# Substitutions in an antibody Fv directed at a bacterial HEPN domain-containing protein

The surface covered by the binder was a patch of β-strands and adjoining loops on a bacterial HEPN domain-containing protein, where acidic side chains lay among aromatic and aliphatic ones. The binder was an antibody Fv, numbered here sequentially along each chain. Its residues are labelled heavy or light, and all others belong to the target.

Target sequence: MSGRIDPSWLVFDSVENAEHDRCVDCFSRPDGSLGFEEFRRDVEDGGAWTPVQHYSGLSYKTKDEALLAARKAVVWLAEALERRTR

Starting Fv: VH: QVQLQQSGPRLVRPSQTLSLTCAISGDSVSNQRYLWSWIRQSPSRGLEWLGRTKILFDVRNDYAVSVKSRITVNPDTSRNQFTLQLNSVTPEDTALYYCARSKRLSPRFAPYFDYWGQGTLVTVSS VL: QSALTQPASVSGSPGQSITISCTGTSSDVRYIYSVSWYQQHPDKAPKVLLYEVNKRPSGVSSRFSGSKSGNTASLTISGLQAEDQADYHCSSYLRTYISVFGGGTKLTVL

Modelled complex:
């Protein structure tokens, strides 16, 4: 599962949910494409982060498009972003 | 080569606002791959991260709980710099202040500080 | 006190290996998954030695290595040299995007 996230990808933003057991990473790839992925943490697995879906298989041309797609796909993200900017 | 050059007053009276500037060369404060932090150091508290700013879609700031009510960190894209304002200072704010660049902001990874300014010793005294 | 605990001092002789610990004092597992280490000589800014527990930036000697077990991260310096005499700081991350530093460890080379 963690092998779906290429180490060469640069995470430029990340948002954690209120329960601190999920996060969304937003990243750029070497070819300039953008993406995101949702992770969850399993406390029984020592808190290791595991990809939830395969959102990282999708590609976007701009950070706005990637963020918009993330907000549609990940239901808790919009509230978390609003809370962060306060 | 990235360089962070600090400036600002070295003596501040209690209850006043401490203001410092960190000028960036060899990179941009608007570079979305990096975050820009203020860190201070004192004999009694060691290194203490104070806050950061990042420009993405809008300005994002995170602040240490201990100073959150008094601190502001602002980017300035036109001058390629970022500033620290710390209000209502007391002698306990006396410290060596650093600015620093960091990579990555993710719950999966702590940001780490790869370039540091030269340090500015600020004394808060009447 | 700090969420990260380091010994105040450690000493060793040239050629020996020494280890400096950094222990999370909170049950928040985030402290133990991503630790960075900094070396600071007198009157100098800190310099990053390791990030993400055990990764070395370009230009950092392989004599510096890192590991973790449970909620404790460790910096190991092998082949201790006189110039290794410095302060060493660990850093990690609280879950609300807050960075924290350990109290620092003074390394004396005897």
């Amino acid at each position: 599962m963690s092998g779906r996230i290429d180490p060469s990808w640069l995470v430029f933003d990340s948002v954690e949910n209120a329960e601190h057991d999920r996060c969304v990473d937003c990243f750029s790839r070497p070819d300039g494409s953008l993406g995101f992925e949702e992770f969850r943490r399993d406390v029984e697995d020592g808190g290791a982060w595991t990809p939830v879906q395969h959102y990282s298989g999708l590609s976007y041309k701009t950070k706005d498009e990637a963020l918009l797609a993330a907000r549609k796909a990940v239901v808790w993200l919009a509230e978390a972003l609003e809370r962060r900017t306060r | 080569q990235v360089q962070l050059q600090q400036s600002g007053p070295r003596l501040v009276r209690p209850s006043q606002t401490l203001s410092l500037t960190c000028a960036i060369s060899g990179d941009s404060v608007s570079n979305q791959r990096y975050l820009w932090s203020w860190i201070r150091q004192s004999p009694s508290r060691g290194l203490e991260w104070l806050g950061r700013t990042k420009i993405l879609f809008d300005v994002r700031n995170d602040y240490a709980v201990s100073v959150k009510s008094r601190i502001t960190v602002n980017p300035d894209t036109s001058r390629n710099q970022f500033t620290l304002q710390l209000n209502s200072v007391t002698p306990e704010d006396t410290a060596l202040y650093y600015c620093a660049r960091s990579k990555r902001l993710s719950p999966r990874f702590a940001p780490y500080f790869d370039y540091w300014g030269q340090g500015t010793l600020v004394t808060v005294s009447s | 006190q700090s969420a990260l605990t380091q010994p105040a001092s450690v000493s060793g002789s040239p050629g020996q290996s020494i280890t400096i610990s950094c222990t999370g004092t909170s049950s928040d597992v985030r402290y133990i998954y991503s630790v960075s280490w900094y070396q600071q000589h007198p009157d100098k800014a800190p310099k990053v030695l390791l990030y993400e527990v055990n990764k070395r930036p370009s230009g950092v000697s392989s004599r510096f290595s890192g590991s973790k077990s449970g909620n404790t991260a460790s910096l190991t310096i092998s082949g201790l040299q006189a110039e290794d005499q410095a302060d060493y700081h660990c850093s990690s991350y609280l879950r609300t995007y807050i960075s924290v530093f350990g109290g620092g460890t003074k390394l004396t080379v005897l």

Every structure and outcome described here was computed, and none was confirmed by experiment. Each candidate was made from the best design up to that point, called the parent, and compared with it.

## Heavy S106->R / light R30->H / light R95->S

In the starting design, heavy S106 in CDR-H3 hydrogen-bonded to target D25, light R30 in CDR-L1 formed a salt bridge with E16, and light R95 in CDR-L3 lay against H20. Replacing all three was predicted to be deleterious. The candidate could not be placed reliably on the target, so no contacts were available to explain the loss.

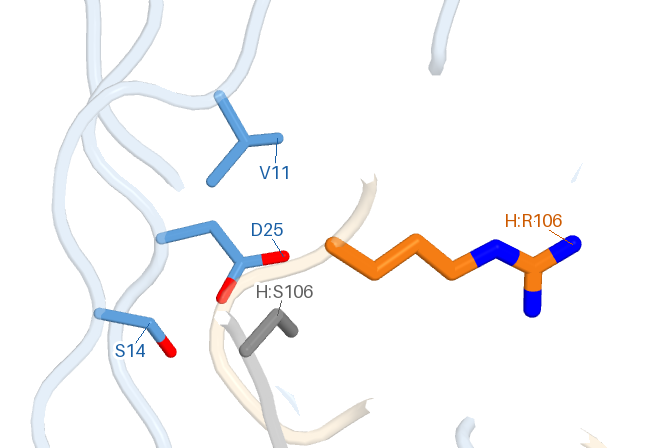
Heavy S106->R near target V11, S14 and D25, with the old side chain gray, the new one orange and target residues blue. Here and below, any dashes link polar atoms that lie close in one sampled model; the text follows the consensus of the predictions, so the two can differ.

## Heavy Q32->G / light R95->D

Heavy Q32 in CDR-H1 had no lasting contact with the target, while light R95 rested on H20. The pair of substitutions was predicted to be beneficial, and this candidate became the parent. Neither new residue engaged the target consistently, which left the gain unexplained.

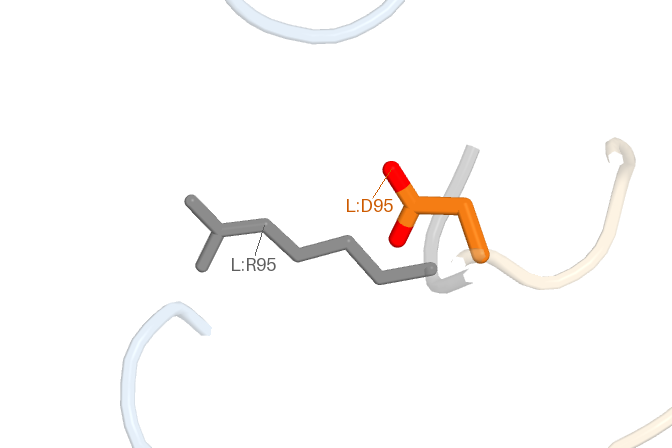
Light R95->D, with no target residue near enough to be drawn.

## Heavy K54->F

In this parent, heavy K54 in CDR-H2 only grazed target V11 and F12. Phenylalanine was predicted to be strongly beneficial and was carried forward. Its ring packed against F12, and heavy R33 gained a hydrogen bond to the backbone of P7. An aromatic side chain probably suited these nonpolar neighbours better than lysine, whose charge is costly to remove from water.

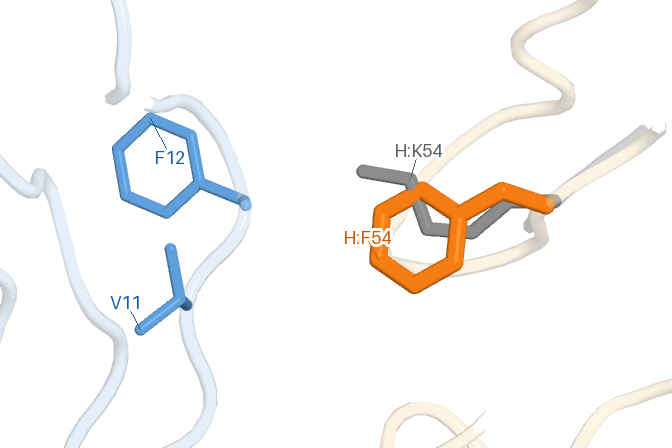
Heavy K54->F beside target V11 and F12.

## Heavy G32->M / heavy S106->R / heavy F109->V

Heavy G32 and heavy F109 made slight contact with target L10 and V11, respectively, and heavy S106 bonded to D25. Together the substitutions were predicted to be very harmful. No dependable model of the complex emerged, as with the earlier candidate containing heavy S106->R. That shared substitution was a plausible cause, although neither candidate isolated it.

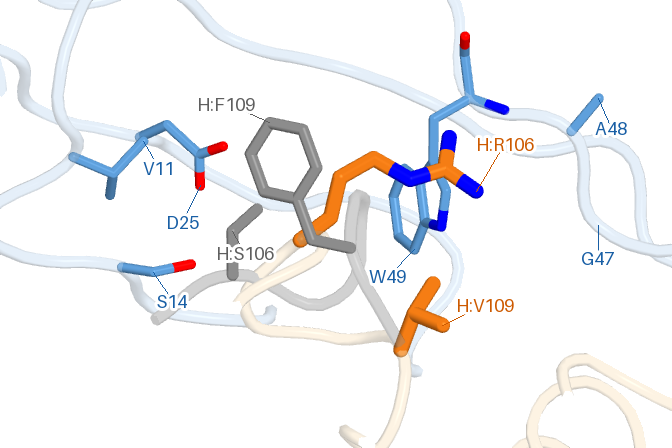
Heavy S106->R / heavy F109->V with target V11, S14, D25 and W49.

## Heavy F57->L

Heavy F57 in CDR-H2 sat against target F12, S28, L34 and K63. The change to leucine was predicted to be neutral, and the parent was kept. Leucine retained F12, L34 and K63, although heavy R33 and light Y97 lost hydrogen bonds elsewhere. A smaller hydrophobic side chain apparently did most of the work of the ring.

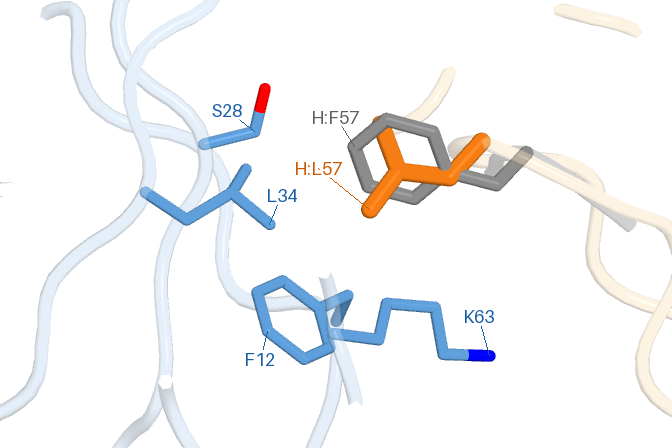
Heavy F57->L among target F12, S28, L34 and K63.

## Light D95->S

Light D95 was only just in contact with target E16. Serine was predicted to be harmless but brought no advantage, so aspartate stayed. The new residue was equally peripheral, while heavy P107 gained a backbone hydrogen bond to W49 and light Y33 met G46 and G47. A negative charge at this position therefore seemed unnecessary.

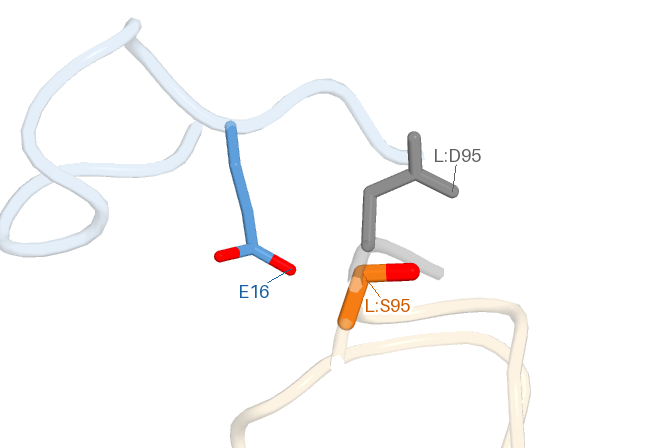
Light D95->S near target E16.

## Heavy L105->P / light I32->R

Heavy L105 in CDR-H3 skimmed the target strand from V11 to S14, whereas light I32 in CDR-L1 made no persistent contact. This candidate was predicted to be strongly deleterious. Neither new residue held on to the target. Heavy R104 gained a hydrogen bond to the V11 backbone, but the bond from heavy S106 to D25 disappeared, along with packing by light Y33 and light Y97. Proline restricts the backbone and may have reshaped CDR-H3.

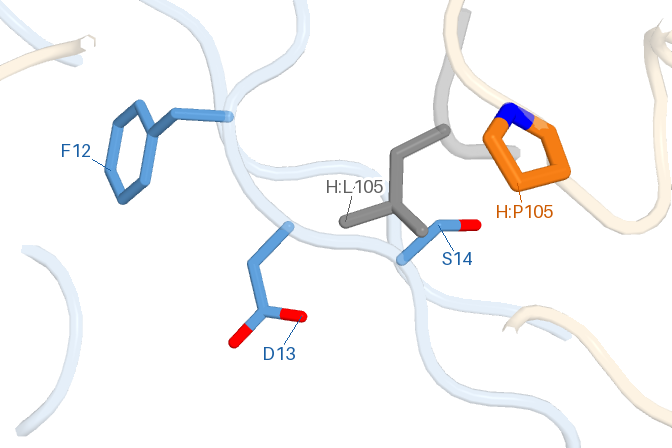
Heavy L105->P alongside target F12, D13 and S14.

## Heavy F57->L / light Y93->R

Heavy F57 occupied the patch around target F12 and L34, and light Y93 in CDR-L3 brushed E16 and R41. The predicted effect of changing both was neutral, leaving the parent in place. Leucine again kept most of the packing. Light R93 formed a salt bridge with E16 but also approached the positive R41, so attraction and repulsion may have cancelled.

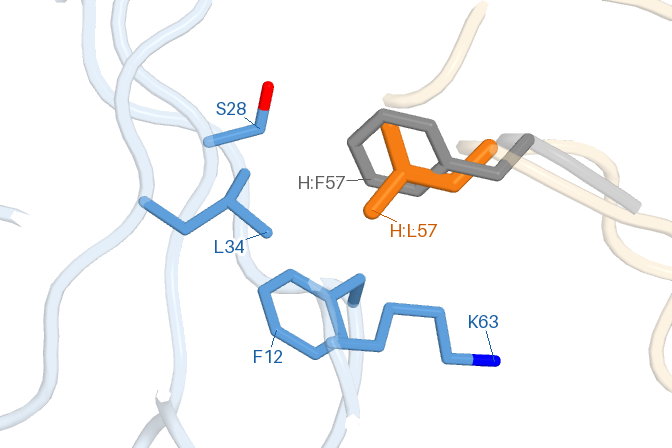
Heavy F57->L with target F12, S28, L34 and K63.

## Light L94->T

Light L94 in CDR-L3 had no stable contact with the target. Threonine there was predicted to be harmful. It made no stable contact either, but its surroundings changed: light R30 came near the like-charged R41, light Y31 met W49, heavy P107 lost E16, and light Y33 lost R41 and V43. The leucine may have helped indirectly by positioning the loops.

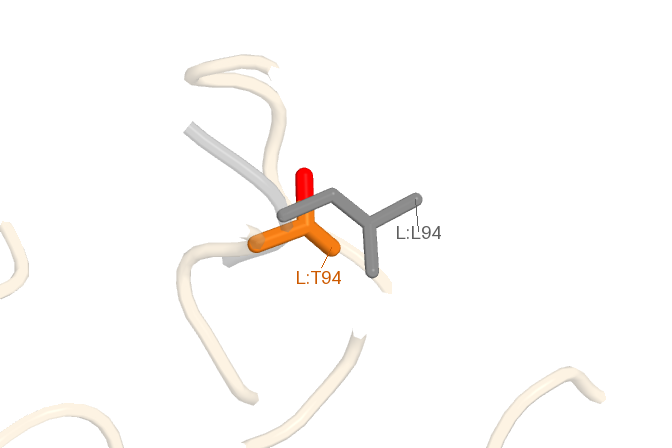
Light L94->T, with no target residue within drawing range.

## Light I32->R

Light I32, which had no regular partner on the target, was now replaced alone. The substitution was predicted to be neutral and was not retained. Arginine likewise found no partner. Its tolerance here pointed to heavy L105->P as the likely source of the large loss when the two were combined.

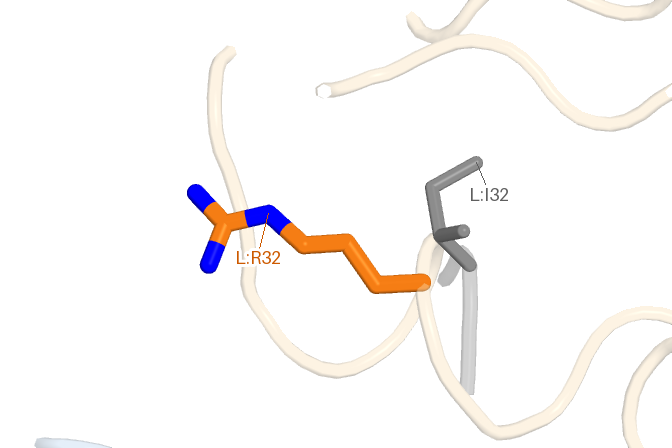
Light I32->R, with no target residue close enough to show.

## Heavy F57->T / heavy P107->K / light T96->W

Heavy F57 covered target F12, S28, L34 and K63, heavy P107 in CDR-H3 nestled against E16, C23 and W49, and light T96 in CDR-L3 grazed S14 and E16. The combination was predicted to be deleterious. The Fv shifted, heavy T57 kept only a faint contact with K63, and heavy K107 lay against S14 with a backbone hydrogen bond. Light W96 packed against E16 and H20 and bonded to the latter. These gains probably failed to offset the lost packing and the broken salt bridges from heavy D58 to K63 and heavy R60 to D13.

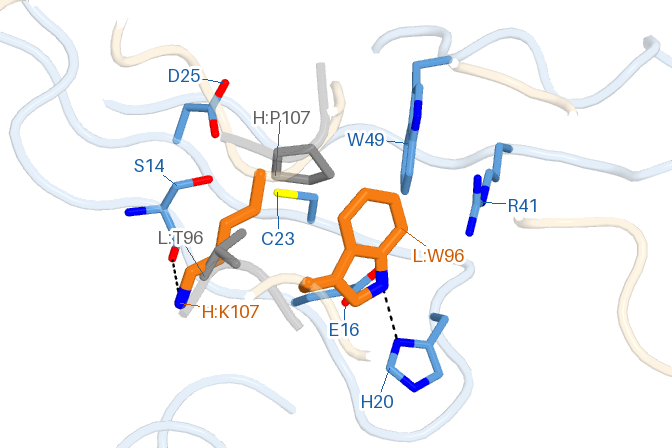
Heavy P107->K / light T96->W with target S14, E16, H20, C23 and W49.

## Heavy F54->W / heavy L105->H / heavy S106->Y

In the parent, heavy F54 lay on target F12, heavy L105 lightly touched V11 to S14, and heavy S106 bonded to D25. Changing the three was predicted to be severely harmful. Tryptophan still reached F12, but histidine had no steady partner and tyrosine merely brushed P7 and V11. Heavy P107 lost E16, C23 and W49, while heavy R108 picked up S14 and E16. Displacement of CDR-H3 was a likely reason, though no single substitution could be blamed.

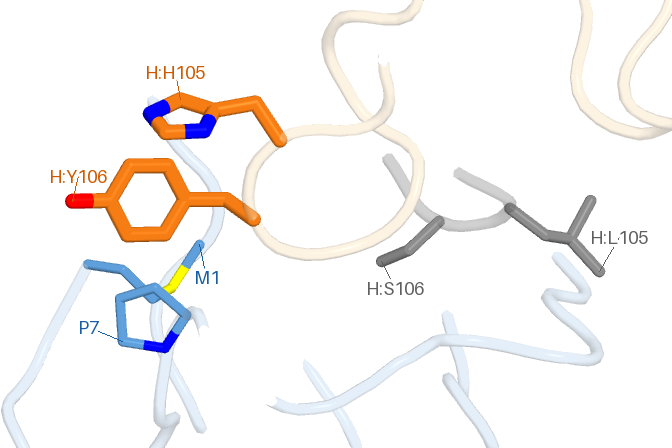
Heavy L105->H / heavy S106->Y near target M1 and P7.

## Heavy S106->R

This candidate altered only heavy S106, the hydrogen-bond partner of target D25. Arginine was predicted to be strongly deleterious, and the complex could not be modelled with confidence. Although arginine can pair with aspartate, the site probably had room only for a short polar side chain. This substitution could have accounted for the losses in both earlier candidates that contained it.

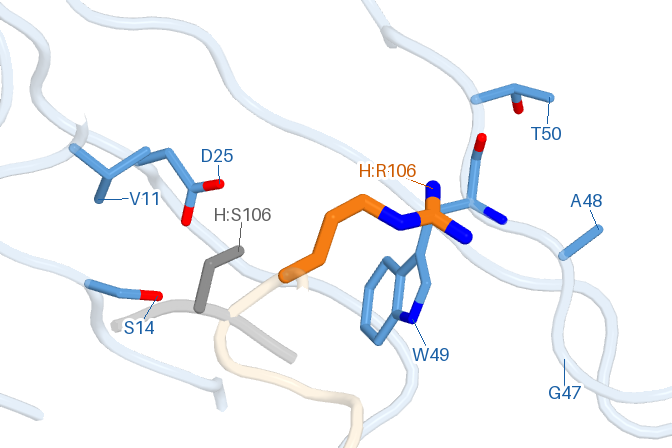
Heavy S106->R with target V11, S14, D25 and W49.

## Light Y97->L

Light Y97 in CDR-L3 hydrogen-bonded to target D13, R84 and the S14 backbone, and also leaned on R84. Leucine was predicted to be harmless, with no gain to displace the parent. It kept none of those interactions and scarcely reached E16. The tyrosine's hydrogen bonds may have added little net stability, since water can satisfy the same groups.

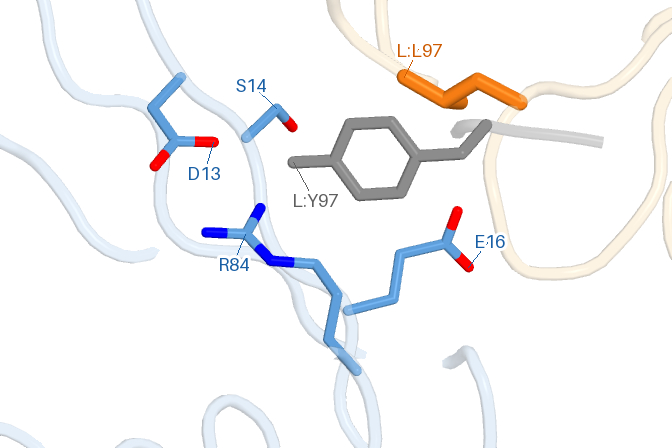
Light Y97->L among target D13, S14, E16 and R84.

## Heavy F54->K / heavy F57->L

Both phenylalanines contacted target F12, with heavy F57 extending to S28, L34 and K63. Restoring the lysine while introducing leucine was predicted to be harmful. Heavy K54 bonded to the V11 backbone instead of packing against F12, and heavy L57 kept F12 and L34. Because heavy F57->L had been neutral alone, the loss most likely came from removing the ring of heavy F54.

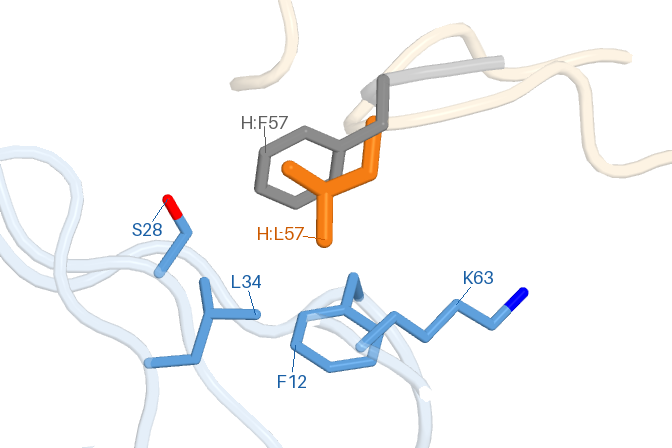
Heavy F57->L near target F12, S28, L34 and K63.

## Heavy L56->V / light Y97->R

Heavy L56 in CDR-H2 rested on target L10 and F12, and light Y97 bonded to D13, S14 and R84. This pair was predicted to be neutral and was not adopted. Valine contacted L10, V11 and F12, while neighbouring heavy F57 lost F12, S28 and L34. Light R97 packed against R84 and bonded to its backbone, at the price of bringing like charges together. Gains and losses may have roughly balanced.

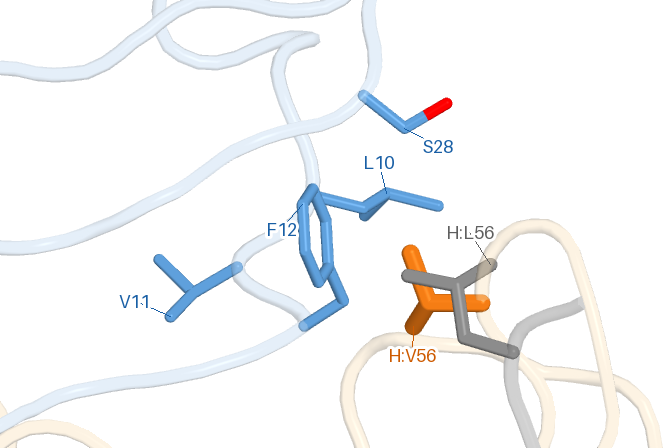
Heavy L56->V with target L10, V11, F12 and S28.

## Heavy L56->V / heavy F57->L / light I32->R

Heavy L56 and heavy F57 together covered target L10, F12, S28, L34 and K63, while light I32 had no sustained contact. The three substitutions were predicted to be helpful and were all kept. Heavy V56 retained L10 and F12 and made a backbone hydrogen bond to K63, heavy L57 lay against S28, L34 and K63, and light R32 remained unengaged. Heavy R104 gained packing against V11 as heavy R33 lost L10. Each substitution had previously appeared in a neutral candidate, so the benefit seemed to depend on their combination, perhaps because the two smaller CDR-H2 side chains fitted better side by side.

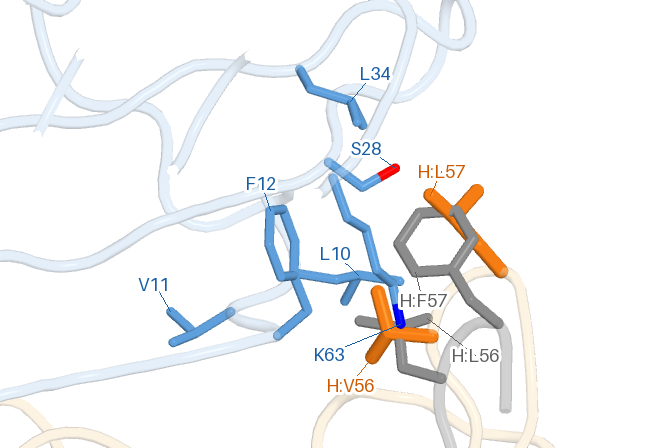
Heavy L56->V / heavy F57->L with target L10, F12, S28, L34 and K63.

## The resulting design

That candidate was the best overall. It differed from the start by heavy Q32->G / heavy K54->F / heavy L56->V / heavy F57->L / light I32->R / light R95->D, a set predicted to be strongly beneficial.

Final Fv: VH: QVQLQQSGPRLVRPSQTLSLTCAISGDSVSNGRYLWSWIRQSPSRGLEWLGRTFIVLDVRNDYAVSVKSRITVNPDTSRNQFTLQLNSVTPEDTALYYCARSKRLSPRFAPYFDYWGQGTLVTVSS VL: QSALTQPASVSGSPGQSITISCTGTSSDVRYRYSVSWYQQHPDKAPKVLLYEVNKRPSGVSSRFSGSKSGNTASLTISGLQAEDQADYHCSSYLDTYISVFGGGTKLTVL

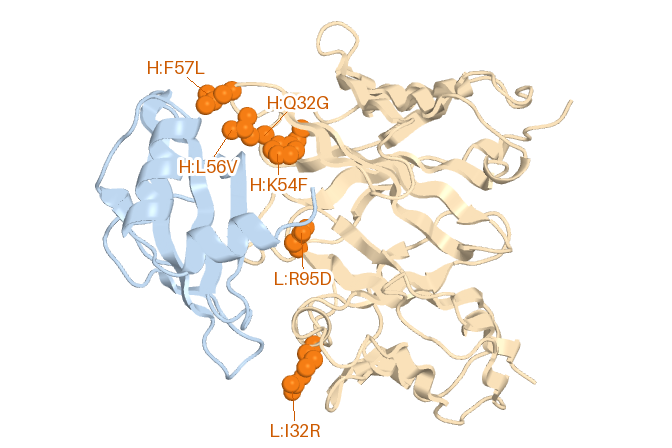
The whole final complex, with the target pale blue, the binder pale orange and side chains that differ from the start as orange spheres.

## What the predictions favored at this surface

In CDR-H2, the predictions favored hydrophobic side chains facing target L10, F12 and L34. Phenylalanine in place of lysine at heavy position 54 gave the clearest single gain, although its packing against F12 was not among the contacts of the final model. Valine and leucine suited heavy positions 56 and 57 in the final combination. Beside them, heavy D58 and heavy R60 formed salt bridges with K63 and D13.

In CDR-H3, they favored the original arrangement: a small hydrogen-bonding serine at heavy position 106 for target D25, heavy P107 against E16, C23 and W49, and heavy R108 pairing with D25 while lying on F39 and W49. Of these, only the serine was tested alone. The light chain tolerated the changes tried at positions 32, 93 and 97, and either aspartate or serine at 95, but leucine was preferred to threonine at 94 despite making no steady contact.

The predictions argued most directly against arginine at heavy position 106 and lysine at heavy position 54. Less certainly, because the evidence came from combined substitutions, they also argued against proline at heavy position 105 and other changes that drew CDR-H3 away from target D25 or disturbed its packing against C23 and W49.